Q: The target is an AsnC/Lrp transcription regulator ligand binding domain-containing protein from unclassified Theionarchaea, possibly just one domain of it. The binder is a nanobody.

Target sequence: MIKVFVILRTDCPDIYECADKATHVPGVIRSVPLYGEGDIMIEMLVKDLRQLKVRNRLLRVNPLVKNTQTFICMDEVKE

Starting nanobody: QVQLVESGGGSVQAGGSLRLSCAASGNTKYIKTMGWFRQAPGKEREGVAALNKGSGSTYYADSVKGRFTVSLDNAKNTVYLQMNSLKPEDTALYYCAAFDGYTGNYPLLPSAYQYWGQGTQVTVSA

Computed backbone of the complex, before any changes:
């Protein structure tokens, strides 16, 4: 499994509600509201880069999510 | 910066009940997920129950489903684990745990949890 972090930039009027809803995307471990430049950080496990693409699209199903930026973790992903 | 303190452990006969409490203090504003884990001698730590403070959703390990109930008192910042119909197999050190943000597809995954209590012992005799 590959661990990734996805930063969601959103127009959500209630950032906590949007962060909670984002947890329904498969593979999401946790969803954390952020202050500053990014709005929500998603920590997620994916099998490969194709699955990452699909799940990023699922994160964008919410129309209040305007952009995503993905960081692939170089740490050992086990299990 | 966050402290979790468990209480309510003890010894009970099989079929009995116990209620564990976990009080959270410190910088708890961002904690949206709290859970209970347990570790028996010689075994790995396993998830027991978890609660998402936003939706109120609860999650249980199959081995405790229907017997244990997790609940939250928001005013006291305290999560509870009501344990009914206890079995000797439930004997373990029980930990409260939490993390900042909302749990997703792995609510009982120990590595997702940032803050941990010291544990309270539960012993169930036959």
């Amino acid at each position: 499994m590959i661990k990734v972090f996805v930063i969601l930039r959103t127009d959500c009027p209630d950032i906590y509600e949007c962060a909670d809803k984002a947890t329904h995307v498969p593979g999401v471990i946790r969803s954390v509201p952020l202050y500053g430049e990014g709005d929500i950080m998603i920590e997620m496990l994916v099998k490969d880069l194709r699955q990452l693409k699909v799940r990023n699209r699922l994160l964008r199903v919410n129309p209040l999510v305007k952009n995503t930026q993905t960081f692939i973790c170089m740490d050992e992903v086990k299990e | 910066q966050v402290q979790l303190v468990e209480s309510g452990g003890g010894s009970v006969q099989a079929g009995g009940s116990l209620r564990l409490s976990c009080a959270a203090s410190g910088n708890t504003k961002y904690i949206k997920t709290m859970g209970w884990f347990r570790q028996a001698p010689g075994k790995e730590r396993e998830g027991v129950a978890a609660l998402n403070k936003g939706s109120g959703s609860t999650y249980y390990a199959d081995s405790v489903k229907g017997r244990f109930t997790v609940s939250l008192d928001n005013a006291k910042n305290t999560v509870y684990l009501q344990m009914n119909s206890l079995k000797p197999e439930d004997t373990a050190l029980y930990y409260c745990a939490a993390f900042d943000g909302y749990t997703g597809n792995y609510p009982l995954l120990p590595s997702a949890y940032q803050y941990w209590g010291q544990g309270t012992q539960v012993t169930v005799s036959a």

How does it sit?

A: All structures and effects on binding here are a model's predictions, with no experiment behind them. Numbering runs sequentially along each chain, not by an antibody scheme.

CDR3 lies along a target strand and the neighbouring helix. Its Y102 rests against the target's Y16, A19 and D20, while Y102, G104 and N105 make backbone hydrogen bonds with the target's S31, I29 and V28, respectively. In CDR2, N52 and S55 hydrogen-bond to the target's D20. In CDR1, Y30 meets the target's Y35 and K32 its Y16.

Q: Each variant is compared with the incumbent, the best design so far. What does G to K at position 54 do?

A: It scores far below the starting design. The CDR2 glycine only grazes the target's D20. Lysine might seem suited to that acidic neighbour, but the model cannot place the variant reliably, and the contacts do not say why.

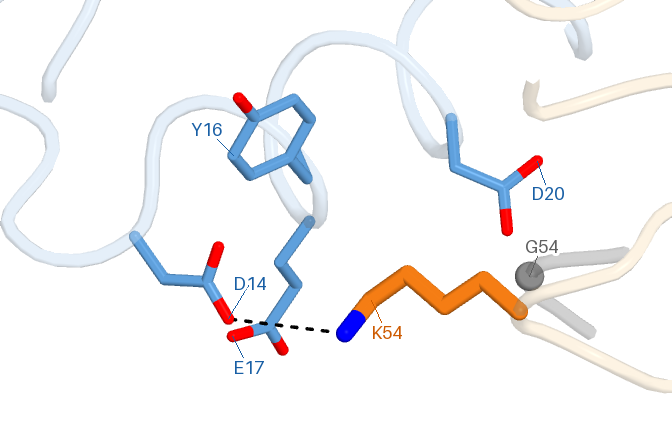
G to K at position 54 near the target's D14, Y16, E17 and D20, with the old side chain gray, the new one orange and target residues blue. Throughout, dashed lines are the polar contacts of just the one model drawn; the discussion ignores those that don't recur across predictions.

Q: And G to R at position 104 with A to L at position 112?

A: The pair comes out ahead in the prediction and becomes the incumbent. In CDR3, R104 trades glycine's backbone bond to the target's I29 for contact with the helix at T23 and H24, hydrogen-bonding to the latter. L112 settles against the target's I29 and R30, where alanine hardly reached. The binder's T103 now bonds to the I29 backbone, though S55 and N105 lose some contacts. Both larger side chains plausibly cover more surface, but their contributions cannot be separated.

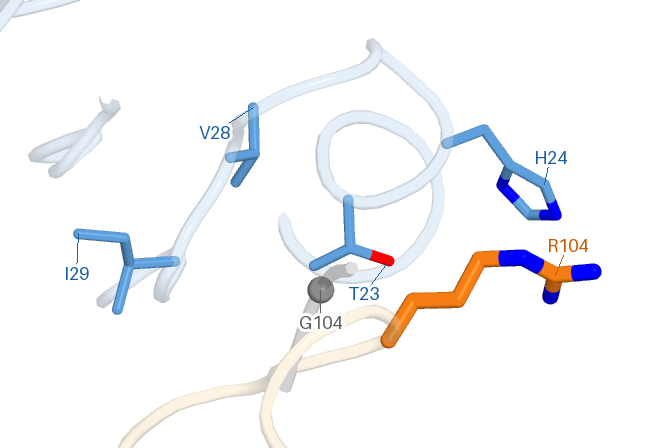
G to R at position 104, with the target's T23, H24, V28 and I29.

Q: What about Y to F at position 102 with R to G at position 104?

A: This variant is much less likely to bind, by the model, and has no dependable pose. It removes the hydroxyl from a tyrosine lying against the target's Y16, A19, D20 and P33, along with arginine's reach to T23 and H24. Either loss could matter.

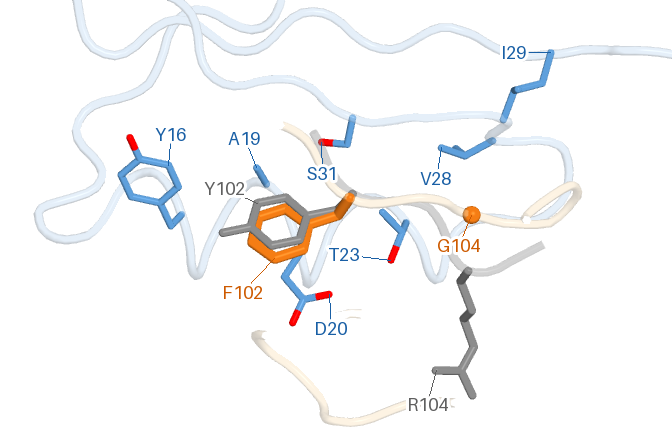
Y to F at position 102 and R to G at position 104, with the target's Y16, D20, T23 and I29.

Q: S to Y at position 55 with N to L at position 105?

A: Together they are predicted to be very harmful, leaving the placement uncertain. S55 only brushes the target's D20, while N105 bonds to the target's V28 backbone. Added bulk in CDR2 or a hydrophobic residue in that CDR3 spot might be responsible.

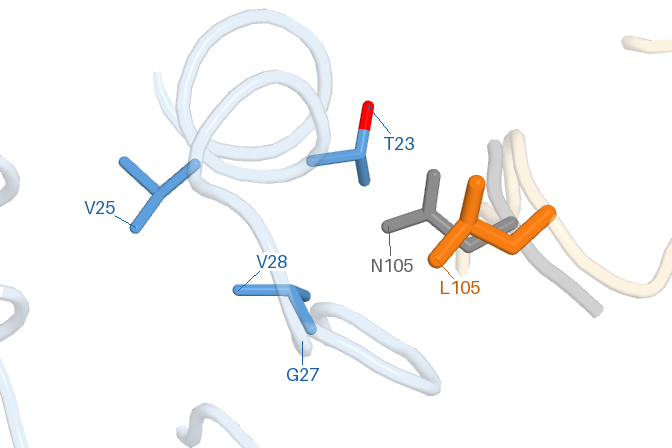
N to L at position 105, with the target's T23, G27 and V28.

Q: How do F to L at position 99 and N to V at position 105 fare?

A: They fall far behind in the prediction, with no clear binding arrangement. F99, in CDR3, has little contact with the target's R30 but might support its own loop. Valine replaces the polar residue beside the target's V28 with a branched, hydrophobic one. Neither substitution is isolated.

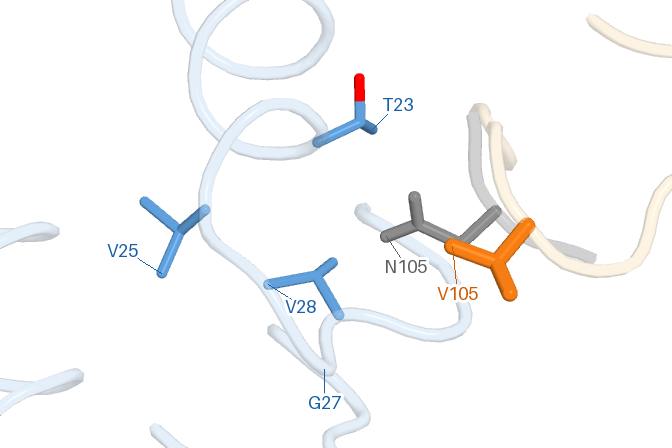
N to V at position 105, with the target's T23, G27 and V28.

Q: T to A at position 103?

A: That scores below the incumbent. Threonine hydrogen-bonds to the target's I29 backbone, whereas alanine only skims T23 and I29. The binder's Y106 also loses contact with the target's V28. A small polar side chain seems useful against this strand.

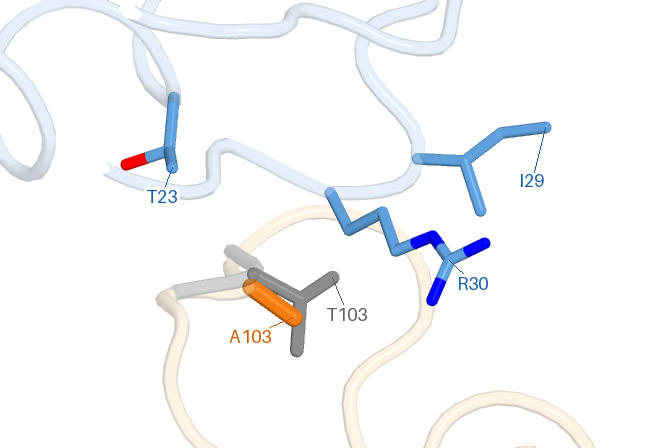
T to A at position 103, with the target's T23, I29 and R30.

Q: T to L at position 103 with N to D at position 105?

A: The model makes this variant far less likely to bind and finds no convincing pose. The original residues bond to the target's backbone at I29 and V28. Leucine has no hydroxyl and aspartate adds a charge, so either could disturb that stretch.

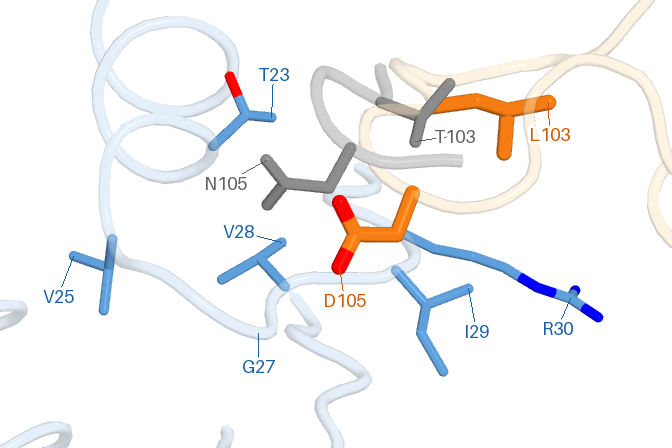
T to L at position 103 and N to D at position 105, with the target's T23, V28 and I29.

Q: Y to W at position 102?

A: This substitution alone is predicted to be strongly harmful. Tyrosine fits between the target's helix and P33 while its backbone pairs with S31. With tryptophan no reliable complex emerges, suggesting that the larger ring system does not fit.

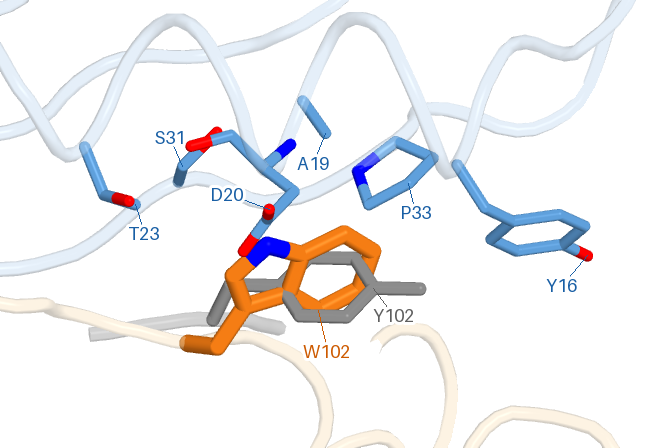
Y to W at position 102, with the target's Y16, A19, D20, S31 and P33.

Q: R to I at position 104?

A: It scores far below the incumbent, and its pose is unresolved. Arginine stretches across the target's T23 and H24. Isoleucine is shorter, branched near the backbone and without a polar tip, any of which may suit this spot poorly.

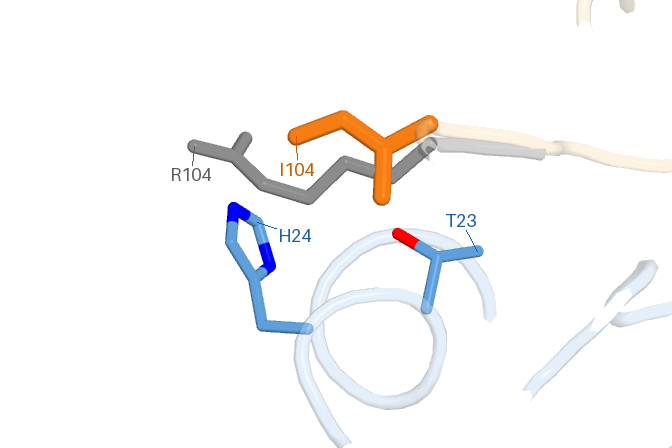
R to I at position 104, with the target's T23 and H24.

Q: F to Y at position 99 with L to Y at position 109?

A: The prediction puts the pair well behind, without a trustworthy placement. These CDR3 residues only graze the target's R30 and I29, respectively, so interface contacts explain little. The loop's own shape may be affected.

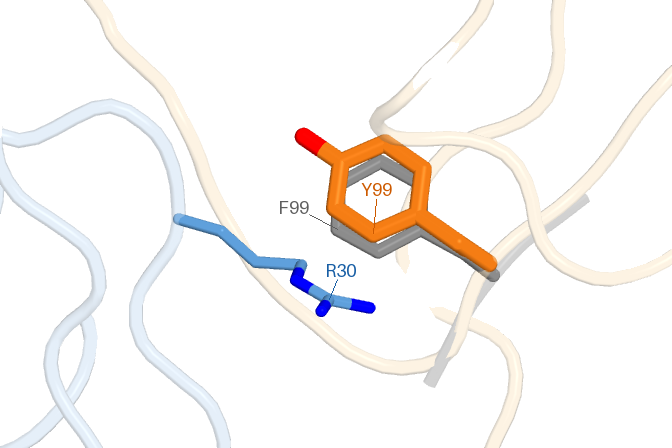
F to Y at position 99, with the target's R30.

Q: R to K at position 104?

A: The variant is less likely to bind, by the model. Lysine still lies against the target's T23 and H24 but lacks the hydrogen bond to H24. Since the charge is unchanged, arginine's longer reach and broad guanidinium group probably matter.

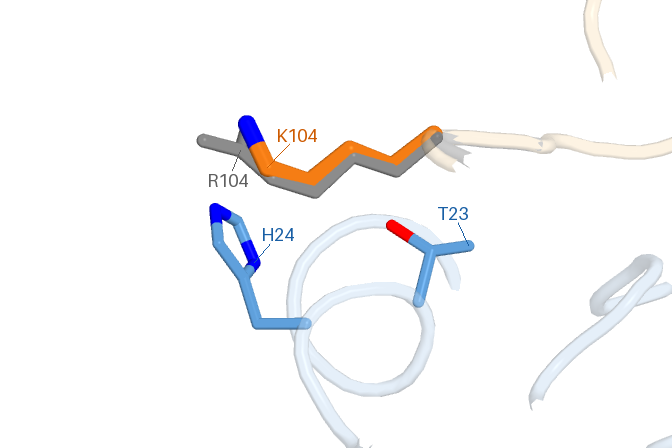
R to K at position 104, with the target's T23 and H24.

Q: D to P at position 100 with N to D at position 105?

A: This pair is predicted to be helpful and is carried forward. Proline, like the aspartate it replaces, only brushes the target's V32 and P33. D105 gives up the bond to the target's V28 and makes no consistent contact. The binder's Y30 gains a hydrogen bond to the target's Y35, while Y106 loses V28. Proline may stiffen CDR3, though neither substitution can be credited alone. Aspartate is tolerated here, which casts suspicion on L103 in the earlier pairing.

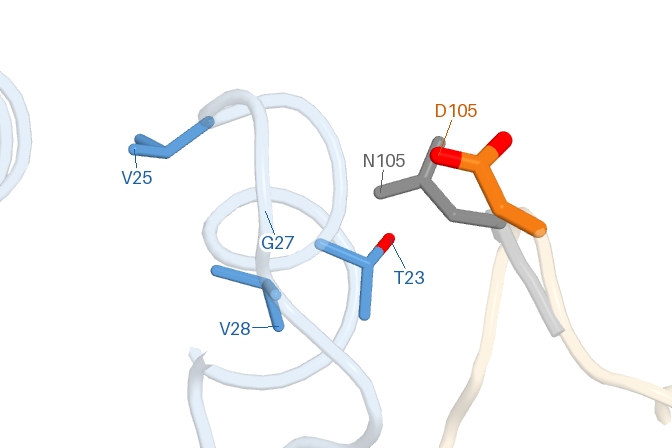
N to D at position 105, with the target's T23, G27 and V28.

Q: G to Y at position 54?

A: It scores above the incumbent and takes its place. Glycine has no lasting contact, whereas tyrosine lies along the target's Y16, E17 and D20 and hydrogen-bonds to D14. A flat ring with a polar tip seems to suit this surface in a way lysine does not, although lysine was assessed in the starting design.

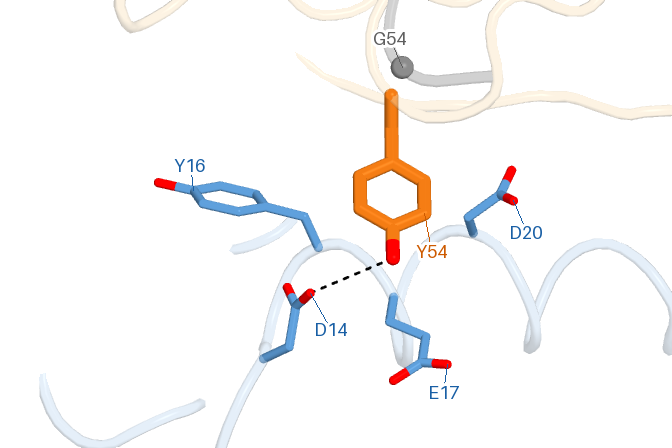
G to Y at position 54, with the target's D14, Y16, E17 and D20.

Q: G to V at position 101 with Y to Q at position 102?

A: The variant comes out far behind in the prediction, with no settled pose. G101 passes close to the target's S31, V32 and P33, where valine might crowd the strand. Glutamine removes the ring that covers the target's helix. Either is a plausible cause.

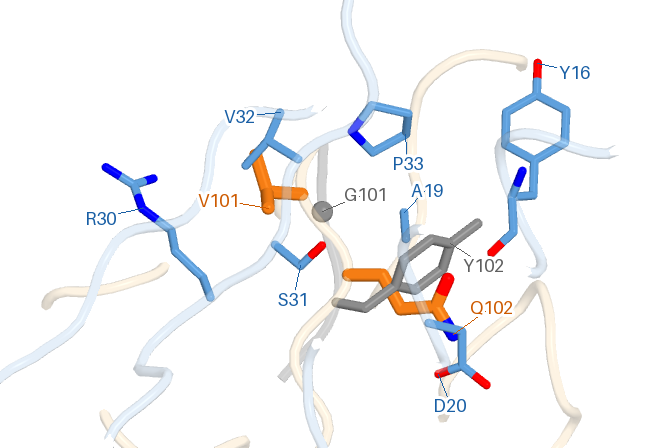
G to V at position 101 and Y to Q at position 102, laid onto the earlier design's pose, with the target's Y16, D20, S31 and P33.

Q: R to F at position 104 with Y to D at position 106?

A: Binding becomes much less likely, by the model, which cannot position the nanobody with confidence. Phenylalanine replaces the flexible side chain over the target's T23 and H24, and aspartate puts a charge where a ring covers the target's hydrophobic I29. Both could contribute.

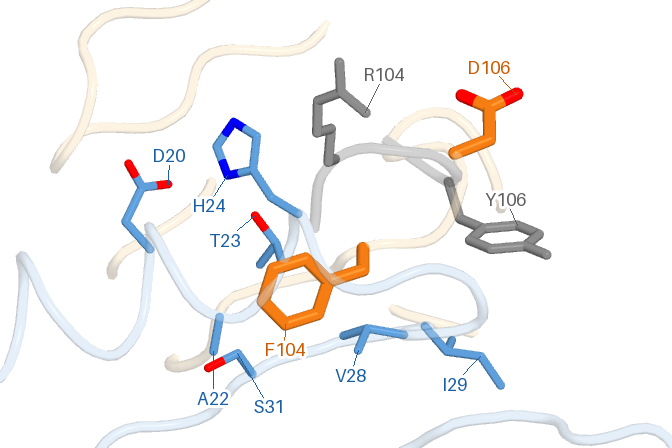
R to F at position 104 and Y to D at position 106, laid onto the earlier design's pose, with the target's T23, H24 and I29.

Q: Y to K at position 102 with L to I at position 112?

A: These score far below the incumbent and yield no reliable pose. Lysine lacks tyrosine's flat face for the target's Y16, A19 and P33, and isoleucine changes the shape meeting its I29 and R30. Other results at position 102 point toward lysine, without isolating it.

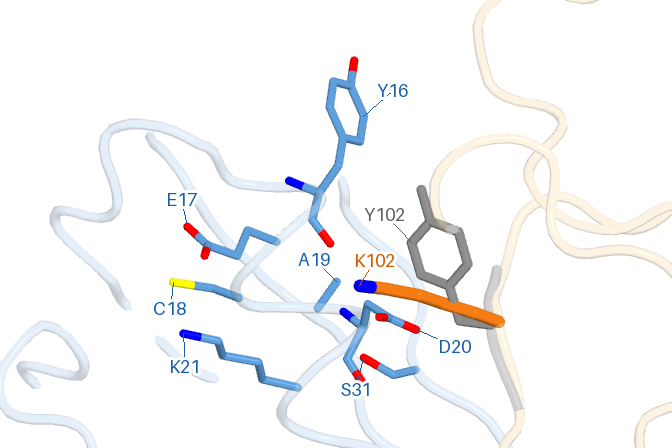
Y to K at position 102, laid onto the earlier design's pose, with the target's Y16, A19, D20 and S31.

Q: Which design is best overall?

A: The one carrying Y54, P100, R104, D105 and L112. It scores far above the start, with moderate confidence in its predicted interface.

Final nanobody: QVQLVESGGGSVQAGGSLRLSCAASGNTKYIKTMGWFRQAPGKEREGVAALNKYSGSTYYADSVKGRFTVSLDNAKNTVYLQMNSLKPEDTALYYCAAFPGYTRDYPLLPSLYQYWGQGTQVTVSA

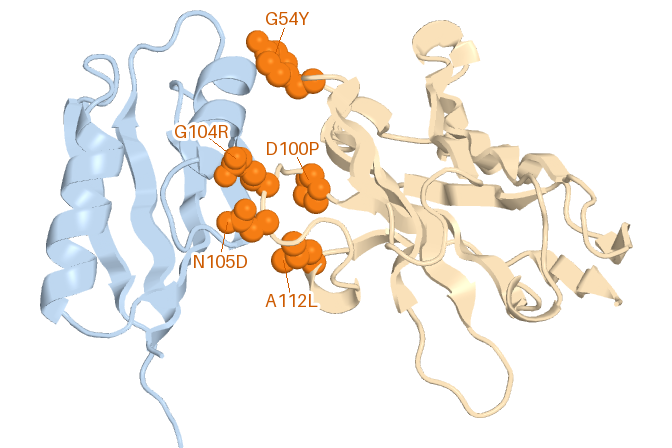
The final complex, with the target pale blue, the binder pale orange and side chains that differ from the start as orange spheres.

Q: What does this target want from a binder?

A: The predictions favor covering the helix while hydrogen-bonding to the adjacent strand. Binder Y102 does both, and T103 adds a small polar anchor at the target's I29 backbone. Position 104 favors arginine over the target's T23 and H24, although its hydrogen bond does not persist in the final design. Position 54 favors tyrosine, spanning the target's D14 to D20. Binder Y106 and L112 supply hydrophobic cover for the target's I29, N52 bonds to its D20, and CDR1 meets its Y16 and Y35.

The predictions disfavor tryptophan at binder position 102, alanine at 103, isoleucine or lysine at 104, and lysine at 54. Other replacements of Y102, hydrophobic residues at 105 and changes to F99 also fare badly, but only in pairs, so those warnings are less certain.